Mutations in a minibinder against a tRNA methyltransferase

The starting design is an 80-residue minibinder that sets its first helix and several strands and loops against tRNA1(Val) (adenine(37)-N6)-methyltransferase from Bacteroidota. All structures and outcomes here come from computation, with no assay behind them.

Target sequence: MKNALFRFKQFQIDQSKSAMKIGTDGVLLGAWTSVNSKPKTILDIGSGTGLIALMLAQRTASPIIKAIEIEEDAAAEAAANFKDSPWSDRLELIHADILNYTQKSIETFDLIVSNPPFFTAPFKVSEDSRSTARDNNHLPYEDLFSCVDQLLNAAGSFSMVCPFEYRNMLVKLGLEQNLHIVQELHVKGTSMSSFKRILMRFEKTKSSLLTEELILEESRHQRTSEHQQLVQDFYL

Starting design: MEKLDLYKLAKDLLNDFFEALKESEDIDYDDYHFWGDAVLFIDEDDGHIYISSEADDYDGTDYHAYYNVDTKTVYLEEKE

A model of the two together, with the target as the first chain:
């Protein structure tokens, strides 16, 4: 097994035993999430390595950035990554189940972000098992939106990333928890590819929806200028 | 339960999948963007457990990438 150290311009992520690239989804969400409101309290739900919390520490002066992670080894990795960063005095790792934290917490947050796991284990009902495997269990997202509703300040915002095909389900689930989509980013790999991801911003007050697109690559190993501009303060 | 155990299983399977993609002689890992979604299923024809992920090449073709958990093999299937 190999230790994986991923270096960004201002910080690094120690991510042991992973063969995967540092998450494109996490970097996109960390870079895209609006901080124009100058949030004073930030929560990263399901932080994993702490990547998004670290990116928000770089982009803001928020004195309070909390990251919640249920898995013990990942929580320990995130805590170590926070300690090694330039912003350790503003970052706190909470090893907890978000449901339990929400029930006990009296805190609220100006900004909440989440890159939840996309694992799906659908019941197979067809002769072509590959075509139907995309059906999913919606229960984890319902819990997420319920926690966000309780933890988010009235003027706060919630941003998340998910597979593009979940958009309509998640817009509906958000609305059921008094969270209105106000901004979305449709993401695809190249101009000819289908959309693969959506980044979404929700607020407790309805406003006009802004829809944008992002193409990641002009060609093999060549980012589009929009993608490069989005992530240039992070990638070496 | 179940949620934490499933999370750990999904993480381990996805790591195994990407290791197998990187080690494959049939798939040049650098020719594709692998999106890393994790869809687990059992194929009724062979009874094996699979995990799949979206992928695309840089010429605009979309794929499903598959990992057979039982045989530890990977392959791509072009999306229609």
């Amino acid at each position: 097994m190999k230790n994986a150290l991923f270096r960004f311009k201002q910080f690094q992520i120690d991510q042991s035993k992973s063969a995967m690239k540092i998450g494109t989804d996490g970097v996109l969400l960390g870079a895209w999430t609006s901080v124009n409101s100058k949030p004073k309290t930030i929560l990263d739900i399901g932080s994993g390595t702490g990547l998004i919390a670290l990116m928000l520490a770089q982009r803001t002066a928020s004195p309070i950035i909390k990251a919640i992670e249920i898995e013990e080894d990942a929580a320990a990795e995130a805590a170590a990554n926070f300690k090694d960063s330039p912003w350790s005095d503003r970052l706190e790792l909470i090893h907890a189940d978000i449901l339990n934290y929400t029930q006990k917490s009296i805190e609220t947050f100006d900004l909440i972000v989440s890159n939840p796991p996309f694992f799906t284990a659908p019941f197979k009902v067809s002769e072509d098992s590959r075509s139907t495997a995309r059906d999913n269990n919606h229960l984890p997202y319902e819990d997420l939106f319920s926690c966000v509703d309780q933890l988010l300040n009235a003027a706060g915002s919630f941003s998340m990333v998910c597979p593009f095909e979940y958009r309509n389900m998640l817009v509906k689930l958000g609305l059921e928890q008094n969270l209105h989509i106000v901004q979305e980013l449709h993401v695809k790999g190249t101009s000819m590819s289908s959309f693969k991801r959506i980044l979404m911003r929700f607020e407790k007050t309805k406003s006009s929806l802004l829809t944008e697109e992002l193409i990641l690559e002009e060609s093999r190993h060549q980012r589009t200028s929009e993608h490069q501009q989005l992530v240039q303060d992070f990638y070496l | 339960m179940e949620k934490l155990d499933l999370y750990k299983l999904a993480k381990d399977l996805l790591n195994d999948f990407f290791e197998a993609l990187k080690e494959s002689e049939d798939i040049d890992y650098d020719d594709y963007h692998f999106w890393g979604d994790a869809v687990l299923f059992i194929d009724e024809d062979d009874g094996h457990i699979y995990i799949s992920s979206e992928a695309d090449d840089y010429d605009g073709t979309d794929y499903h990438a598959y990992y057979n958990v039982d045989t530890k093999t990977v392959y791509l299937e072009e999306k229609e």

Residues belong to the binder unless marked as the target's. On helix 1, Lys8 pairs with target Glu71, while Tyr7 and Ala10 lie against target Pro117 and Phe119. Strand 2 makes backbone hydrogen bonds to target Thr120. Trp35 nestles among target residues including Lys196, Arg197 and Leu216, and Asp37, Asp56 and Asp62 meet the positive charges there.

Round 1 changes the binder by Leu4→Gln + Glu44→Lys, with no net effect on predicted binding. On helix 1, Gln4 keeps leucine's contacts with target Ile70 and Glu71 and adds hydrogen bonds to target Glu72 and His95. Loop residue Lys44 reaches target Val125. Leu40 loses its backbone bond to target Thr120, which may offset these gains, and the starting design remains the running best.

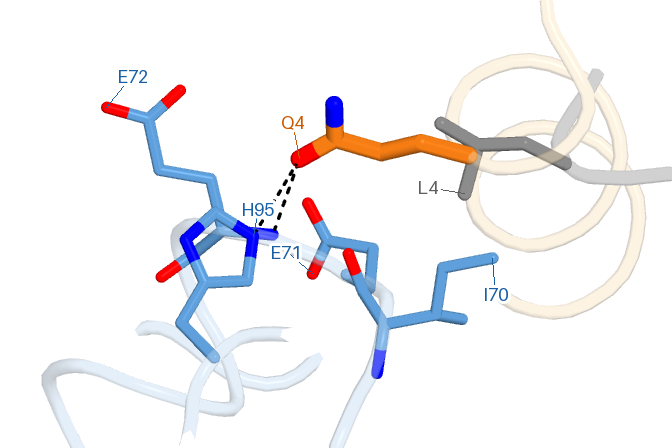
Leu4→Gln beside target Ile70, Glu71, Glu72 and His95, with the old side chain gray, the new one orange and the target's residues blue. Each close-up shows one of several predicted models, with close polar atoms joined by dashes; some don't hold up in repeat predictions, and the text doesn't count them.

In round 2, Lys11→Met + His33→Ile should come out ahead of the running best in predicted binding. Lys11 on helix 1 has no stable partner, whereas methionine lies against target Ala19 and Met20. On strand 1, position 33 shifts from target Thr24 to target Gly189 and Glu217. Better nonpolar packing is a plausible reason, though neither mutation can be credited alone. Both are carried forward.

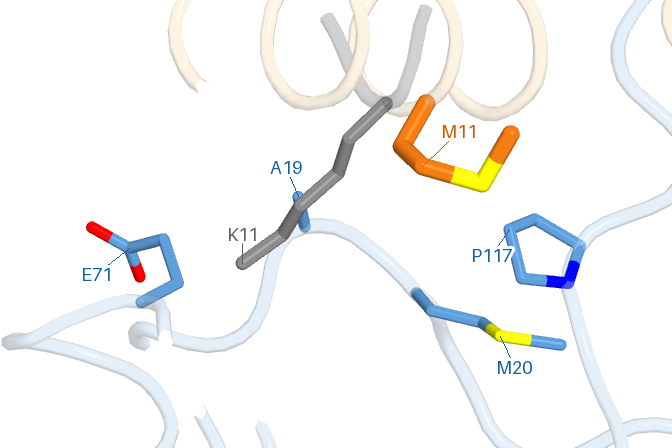
Lys11→Met with target Ala19, Met20, Glu71 and Pro117.

From what the model says, round 3's Lys8→His + Phe41→Tyr likely diminishes binding. In the running best, Lys8 forms salt bridges with target Glu71 and Asp73. Histidine, mostly neutral, hydrogen-bonds to the glutamate but makes neither bridge. That loss may outweigh the contact that Tyr41 on strand 2 gains with target Arg130.

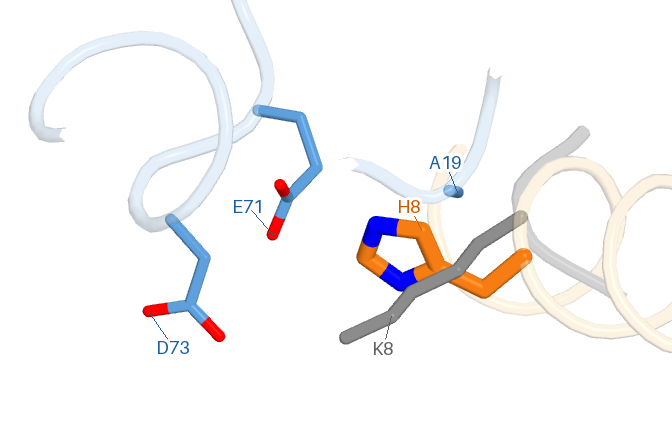
Lys8→His with target Ala19, Glu71 and Asp73.

On the prediction for round 4, Ala38→His + Gly60→Pro would make binding far weaker. The variant cannot be placed reliably, so only the old contacts offer clues. Ala38 on strand 2 sits against target Phe119, and Gly60 on strand 4 skims target Thr190, Met192 and Ser193. Histidine may crowd the first site, or proline may distort the second.

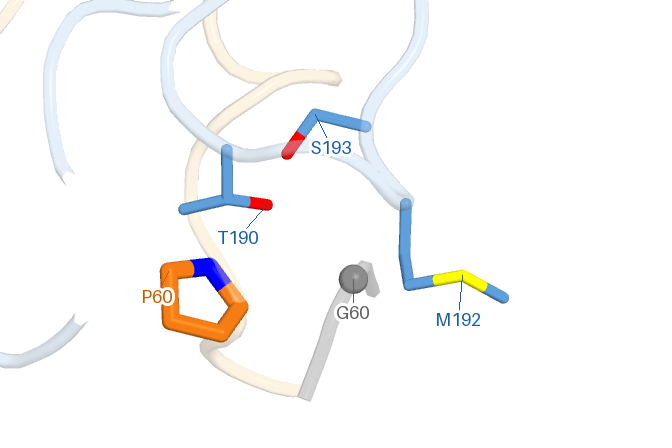
Gly60→Pro laid onto the earlier design's pose, near target Thr190, Met192 and Ser193.

Round 5 brings Lys8→Glu + Asp37→Gly, and the predicted result is impaired binding. Glu8 puts a negative charge beside target Glu71, where lysine offers a positive one. Gly37 gives up the loop's salt bridges to target Arg134 and Arg197. Poorer charge matching at either site could be responsible.

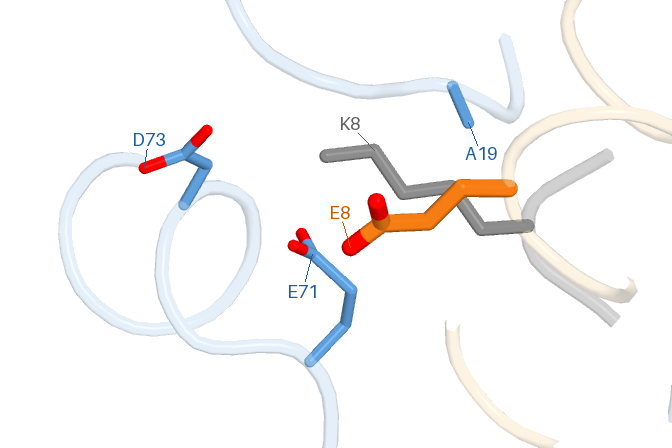
Lys8→Glu with target Ala19, Glu71 and Asp73.

Round 6's Asp12→Gln + Asp56→Leu is expected to fall far behind the running best, and its placement is uncertain. Asp12 on helix 1 only grazes target Ala19, but Asp56 on strand 3 pairs with target Lys196. Leucine cannot supply that charge, which may be the larger cost.

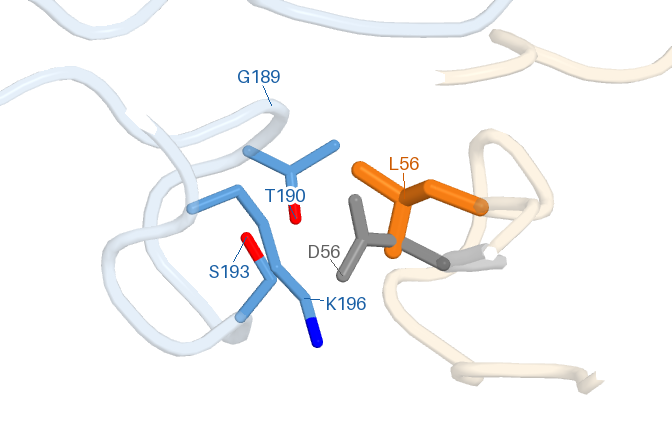
Asp56→Leu with target Gly189, Thr190, Ser193 and Lys196.

According to the model, Asp30→Glu + Ala38→Trp in round 7 likely diminishes binding greatly. Glu30 keeps its loop's backbone bond to target Arg220 and hydrogen-bonds to target His221. Trp38 loses alanine's packing against target Phe119 and its backbone bond to target Thr120, suggesting that the large ring pries the strands apart.

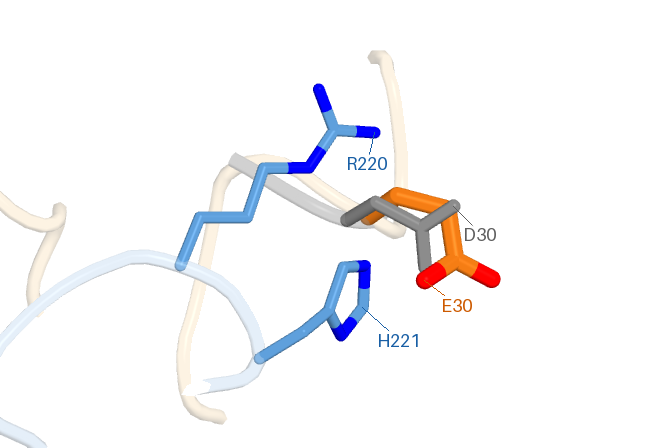
Asp30→Glu with target Arg220 and His221.

As computed in round 8, Asp12→Trp + Asn15→Trp would make binding weaker. On helix 1, Trp12 still scarcely reaches target Ala19. Trp15 stays against target Lys21 but loses asparagine's hydrogen bond to the backbone of target Ala19, a loss the added bulk apparently does not repay.

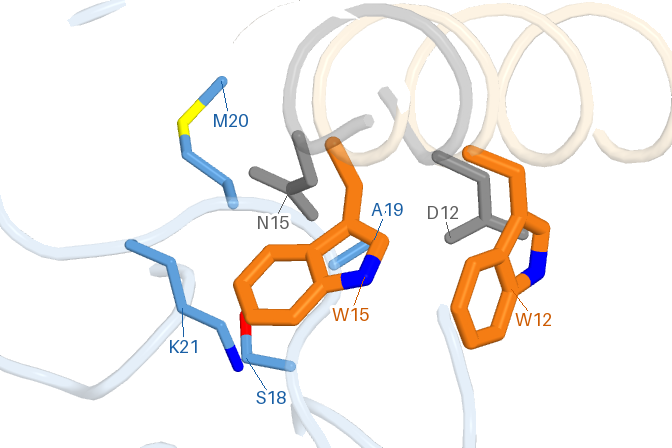
Asn15→Trp and Asp12→Trp with target Ser18, Ala19, Met20 and Lys21.

Round 9 changes the binder by Phe17→Leu + Gly36→Leu, and what follows is enhanced predicted binding. Position 17 on helix 1 has no lasting target contact before or after. Loop residue Gly36 brushes target Arg197, and leucine adds only light touches on target Lys21, Gly23 and Phe118. Elsewhere Tyr7 gains contact with target Phe119, while Glu54 and Asp56 lose some packing. These contacts do not clearly explain the gain. Both mutations join the running best.

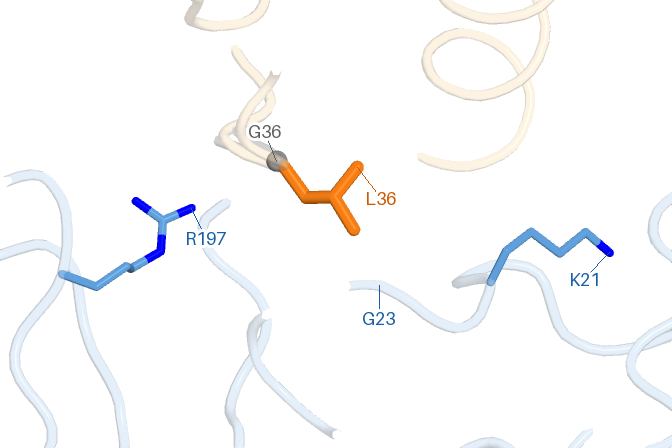
Gly36→Leu with target Lys21, Gly23 and Arg197.

In round 10, Asp37→Asn + Gly60→Ala is predicted to come out far behind the running best. No trustworthy arrangement of the complex emerges. Asparagine lacks the charge that pairs Asp37 with target Arg197, and even alanine may be awkward where Gly60 passes target Met192 and Ser193.

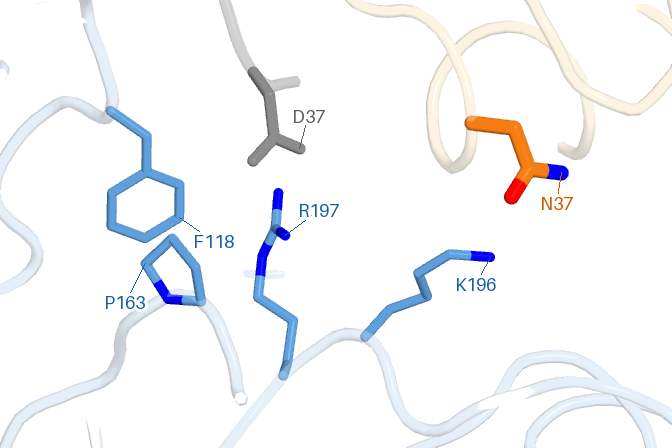
Asp37→Asn laid onto the earlier design's pose, near target Phe118, Pro163, Lys196 and Arg197.

The model indicates that round 11's Trp35→Asp + Gly60→Phe likely cuts binding sharply, and it cannot settle where the variant sits. Trp35 on strand 1 spans target Lys188, Gly189, Lys196, Arg197 and Leu216. Aspartate is probably too small to replace that surface, despite the positive charges nearby, though losing Gly60 may matter as much.

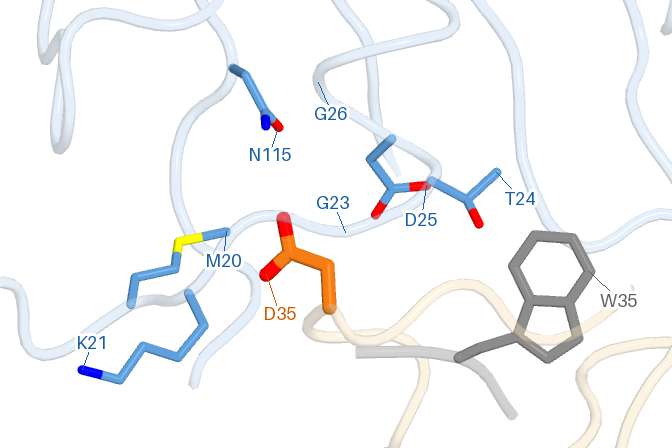
Trp35→Asp laid onto the earlier design's pose, with target Met20, Lys21, Thr24, Asp25 and Asn115.

On round 12's prediction, Asn15→Gln + Asp62→Gln would weaken binding. Gln15, one carbon longer than asparagine, loses the bond to target Ala19 and the packing against target Lys21. On strand 4, Gln62 keeps a hydrogen bond to target Ser194 but forfeits the salt bridge to target Lys196. Length may matter at the first site and charge at the second.

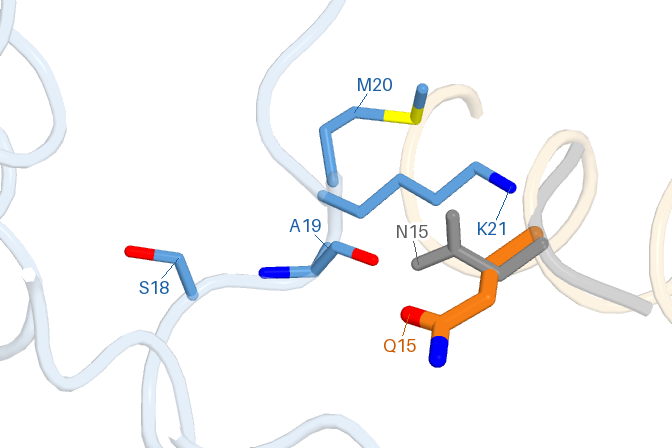
Asn15→Gln with target Ser18, Ala19, Met20 and Lys21.

Round 13 introduces Asn15→Asp + Asp28→Trp, and modelled binding is impaired. Asp15 still rests on target Lys21 but has no amide hydrogen to donate to the backbone of target Ala19. Trp28 drops a loop salt bridge to target Arg220 and finds no replacement. Either loss could explain the result.

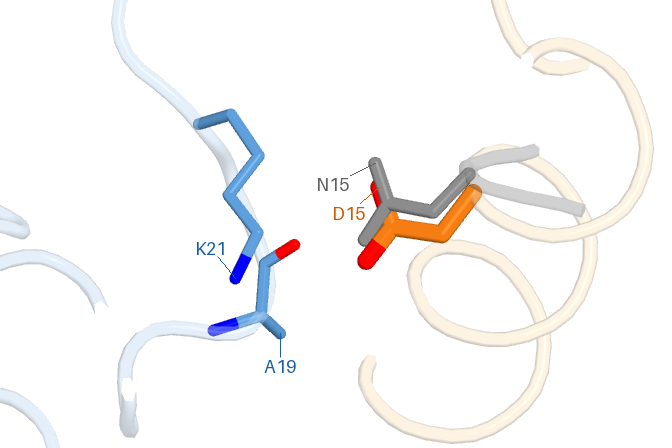
Asn15→Asp with target Ala19 and Lys21.

If tested, round 14's Glu2→Lys + Asp37→Ser is expected to trail the running best. Position 2, near the chain's start, holds no target contact in either form. Ser37 reduces the salt bridge with target Arg197 to a hydrogen bond, which seems the likelier cause, and Tyr7 also slips off target Phe119.

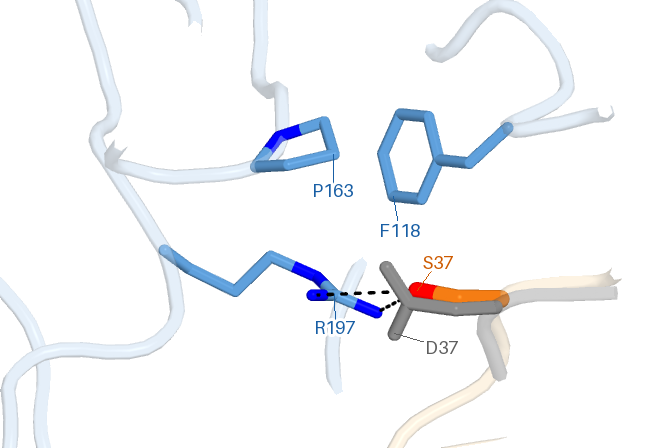
Asp37→Ser with target Phe118, Pro163 and Arg197.

Going by the model, Asp57→Leu + Tyr58→His in round 15 likely diminishes binding. Position 57 on strand 3 stays at the fringe. In the adjoining loop, His58 keeps tyrosine's contacts with target Thr190, Glu217, Ser219 and Arg220, including the hydrogen bond to the glutamate. Gains and losses elsewhere are mixed, leaving the cause unclear.

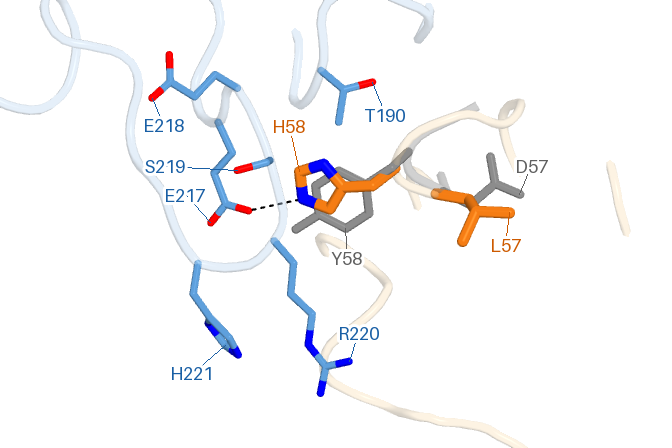
Tyr58→His and Asp57→Leu with target Thr190, Glu217, Ser219 and Arg220.

As predicted in round 16, Ala38→Leu + Asp56→Glu would make binding weaker. Leu38 preserves the backbone bonds to target Phe118 and Thr120, and Glu56 still engages target Ser193 and Lys196. The longer side chains may instead disturb their neighbours, since Tyr7 leaves target Phe119 and Asp62 loses its hydrogen bond to target Ser194.

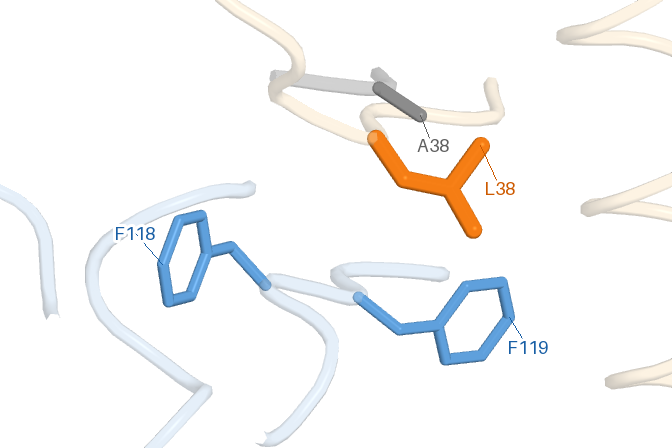
Ala38→Leu with target Phe118 and Phe119.

Round 17 changes the binder by Asp28→Leu + Gly60→Leu, and a large impairment of predicted binding follows. The variant has no dependable placement. Leu28 cannot form aspartate's salt bridge to target Arg220, but round 13 loses that bridge at less cost, which casts suspicion on replacing Gly60.

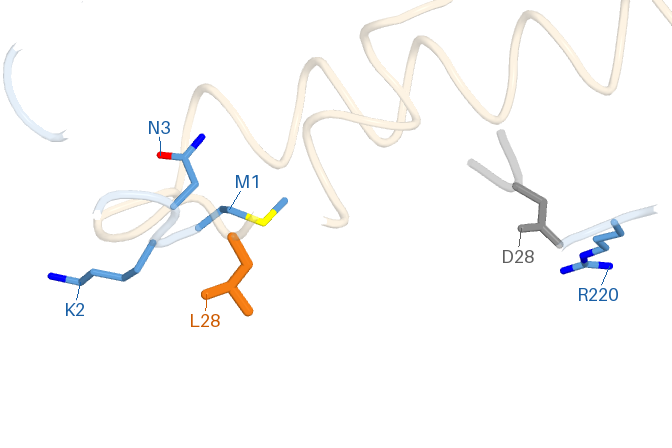
Asp28→Leu laid onto the earlier design's pose, with target Met1, Lys2, Asn3 and Arg220.

The best design overall comes from round 9 and carries Lys11→Met + Phe17→Leu + His33→Ile + Gly36→Leu. It is predicted to bind far better than the start, with a confidently modelled interface.

Final design: MEKLDLYKLAMDLLNDLFEALKESEDIDYDDYIFWLDAVLFIDEDDGHIYISSEADDYDGTDYHAYYNVDTKTVYLEEKE

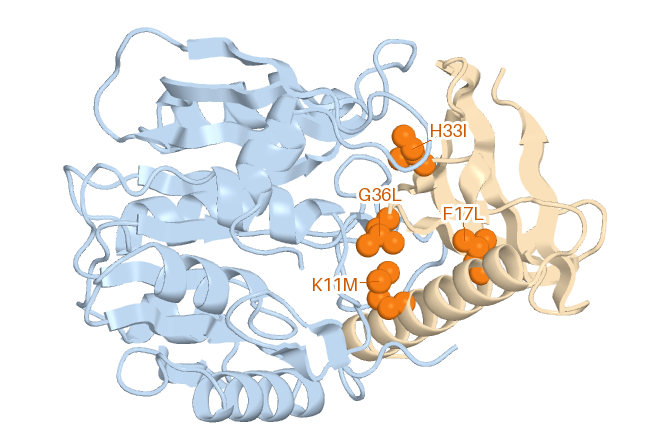
The final complex, with the target pale blue, the binder pale orange and side chains that differ from the start as orange spheres.

The predictions favor a binder that pairs strand 2 with the backbone of target Phe118 and Thr120, keeps a small alanine at position 38, and surrounds target Phe119 with Leu6, Tyr7, Ala10 and Met11. Aromatic Trp35 and Tyr58 provide broad contacts. The nonpolar pairs Met11 with Ile33, and Leu17 with Leu36, are each favored together, with individual shares unknown.

Around this packing, the predictions favor matched charges: Lys8 for target Glu71, Asp37 for target Arg197, Asp56 and Asp62 for target Lys196, and Asp28 and Asp31 for target Arg220. Position 15 appears to need asparagine's short hydrogen-bond donor. They argue against removing or reversing these charges, enlarging Ala38, or replacing Gly60. Every variant lacking that glycine fares far worse, although each also carries a second mutation.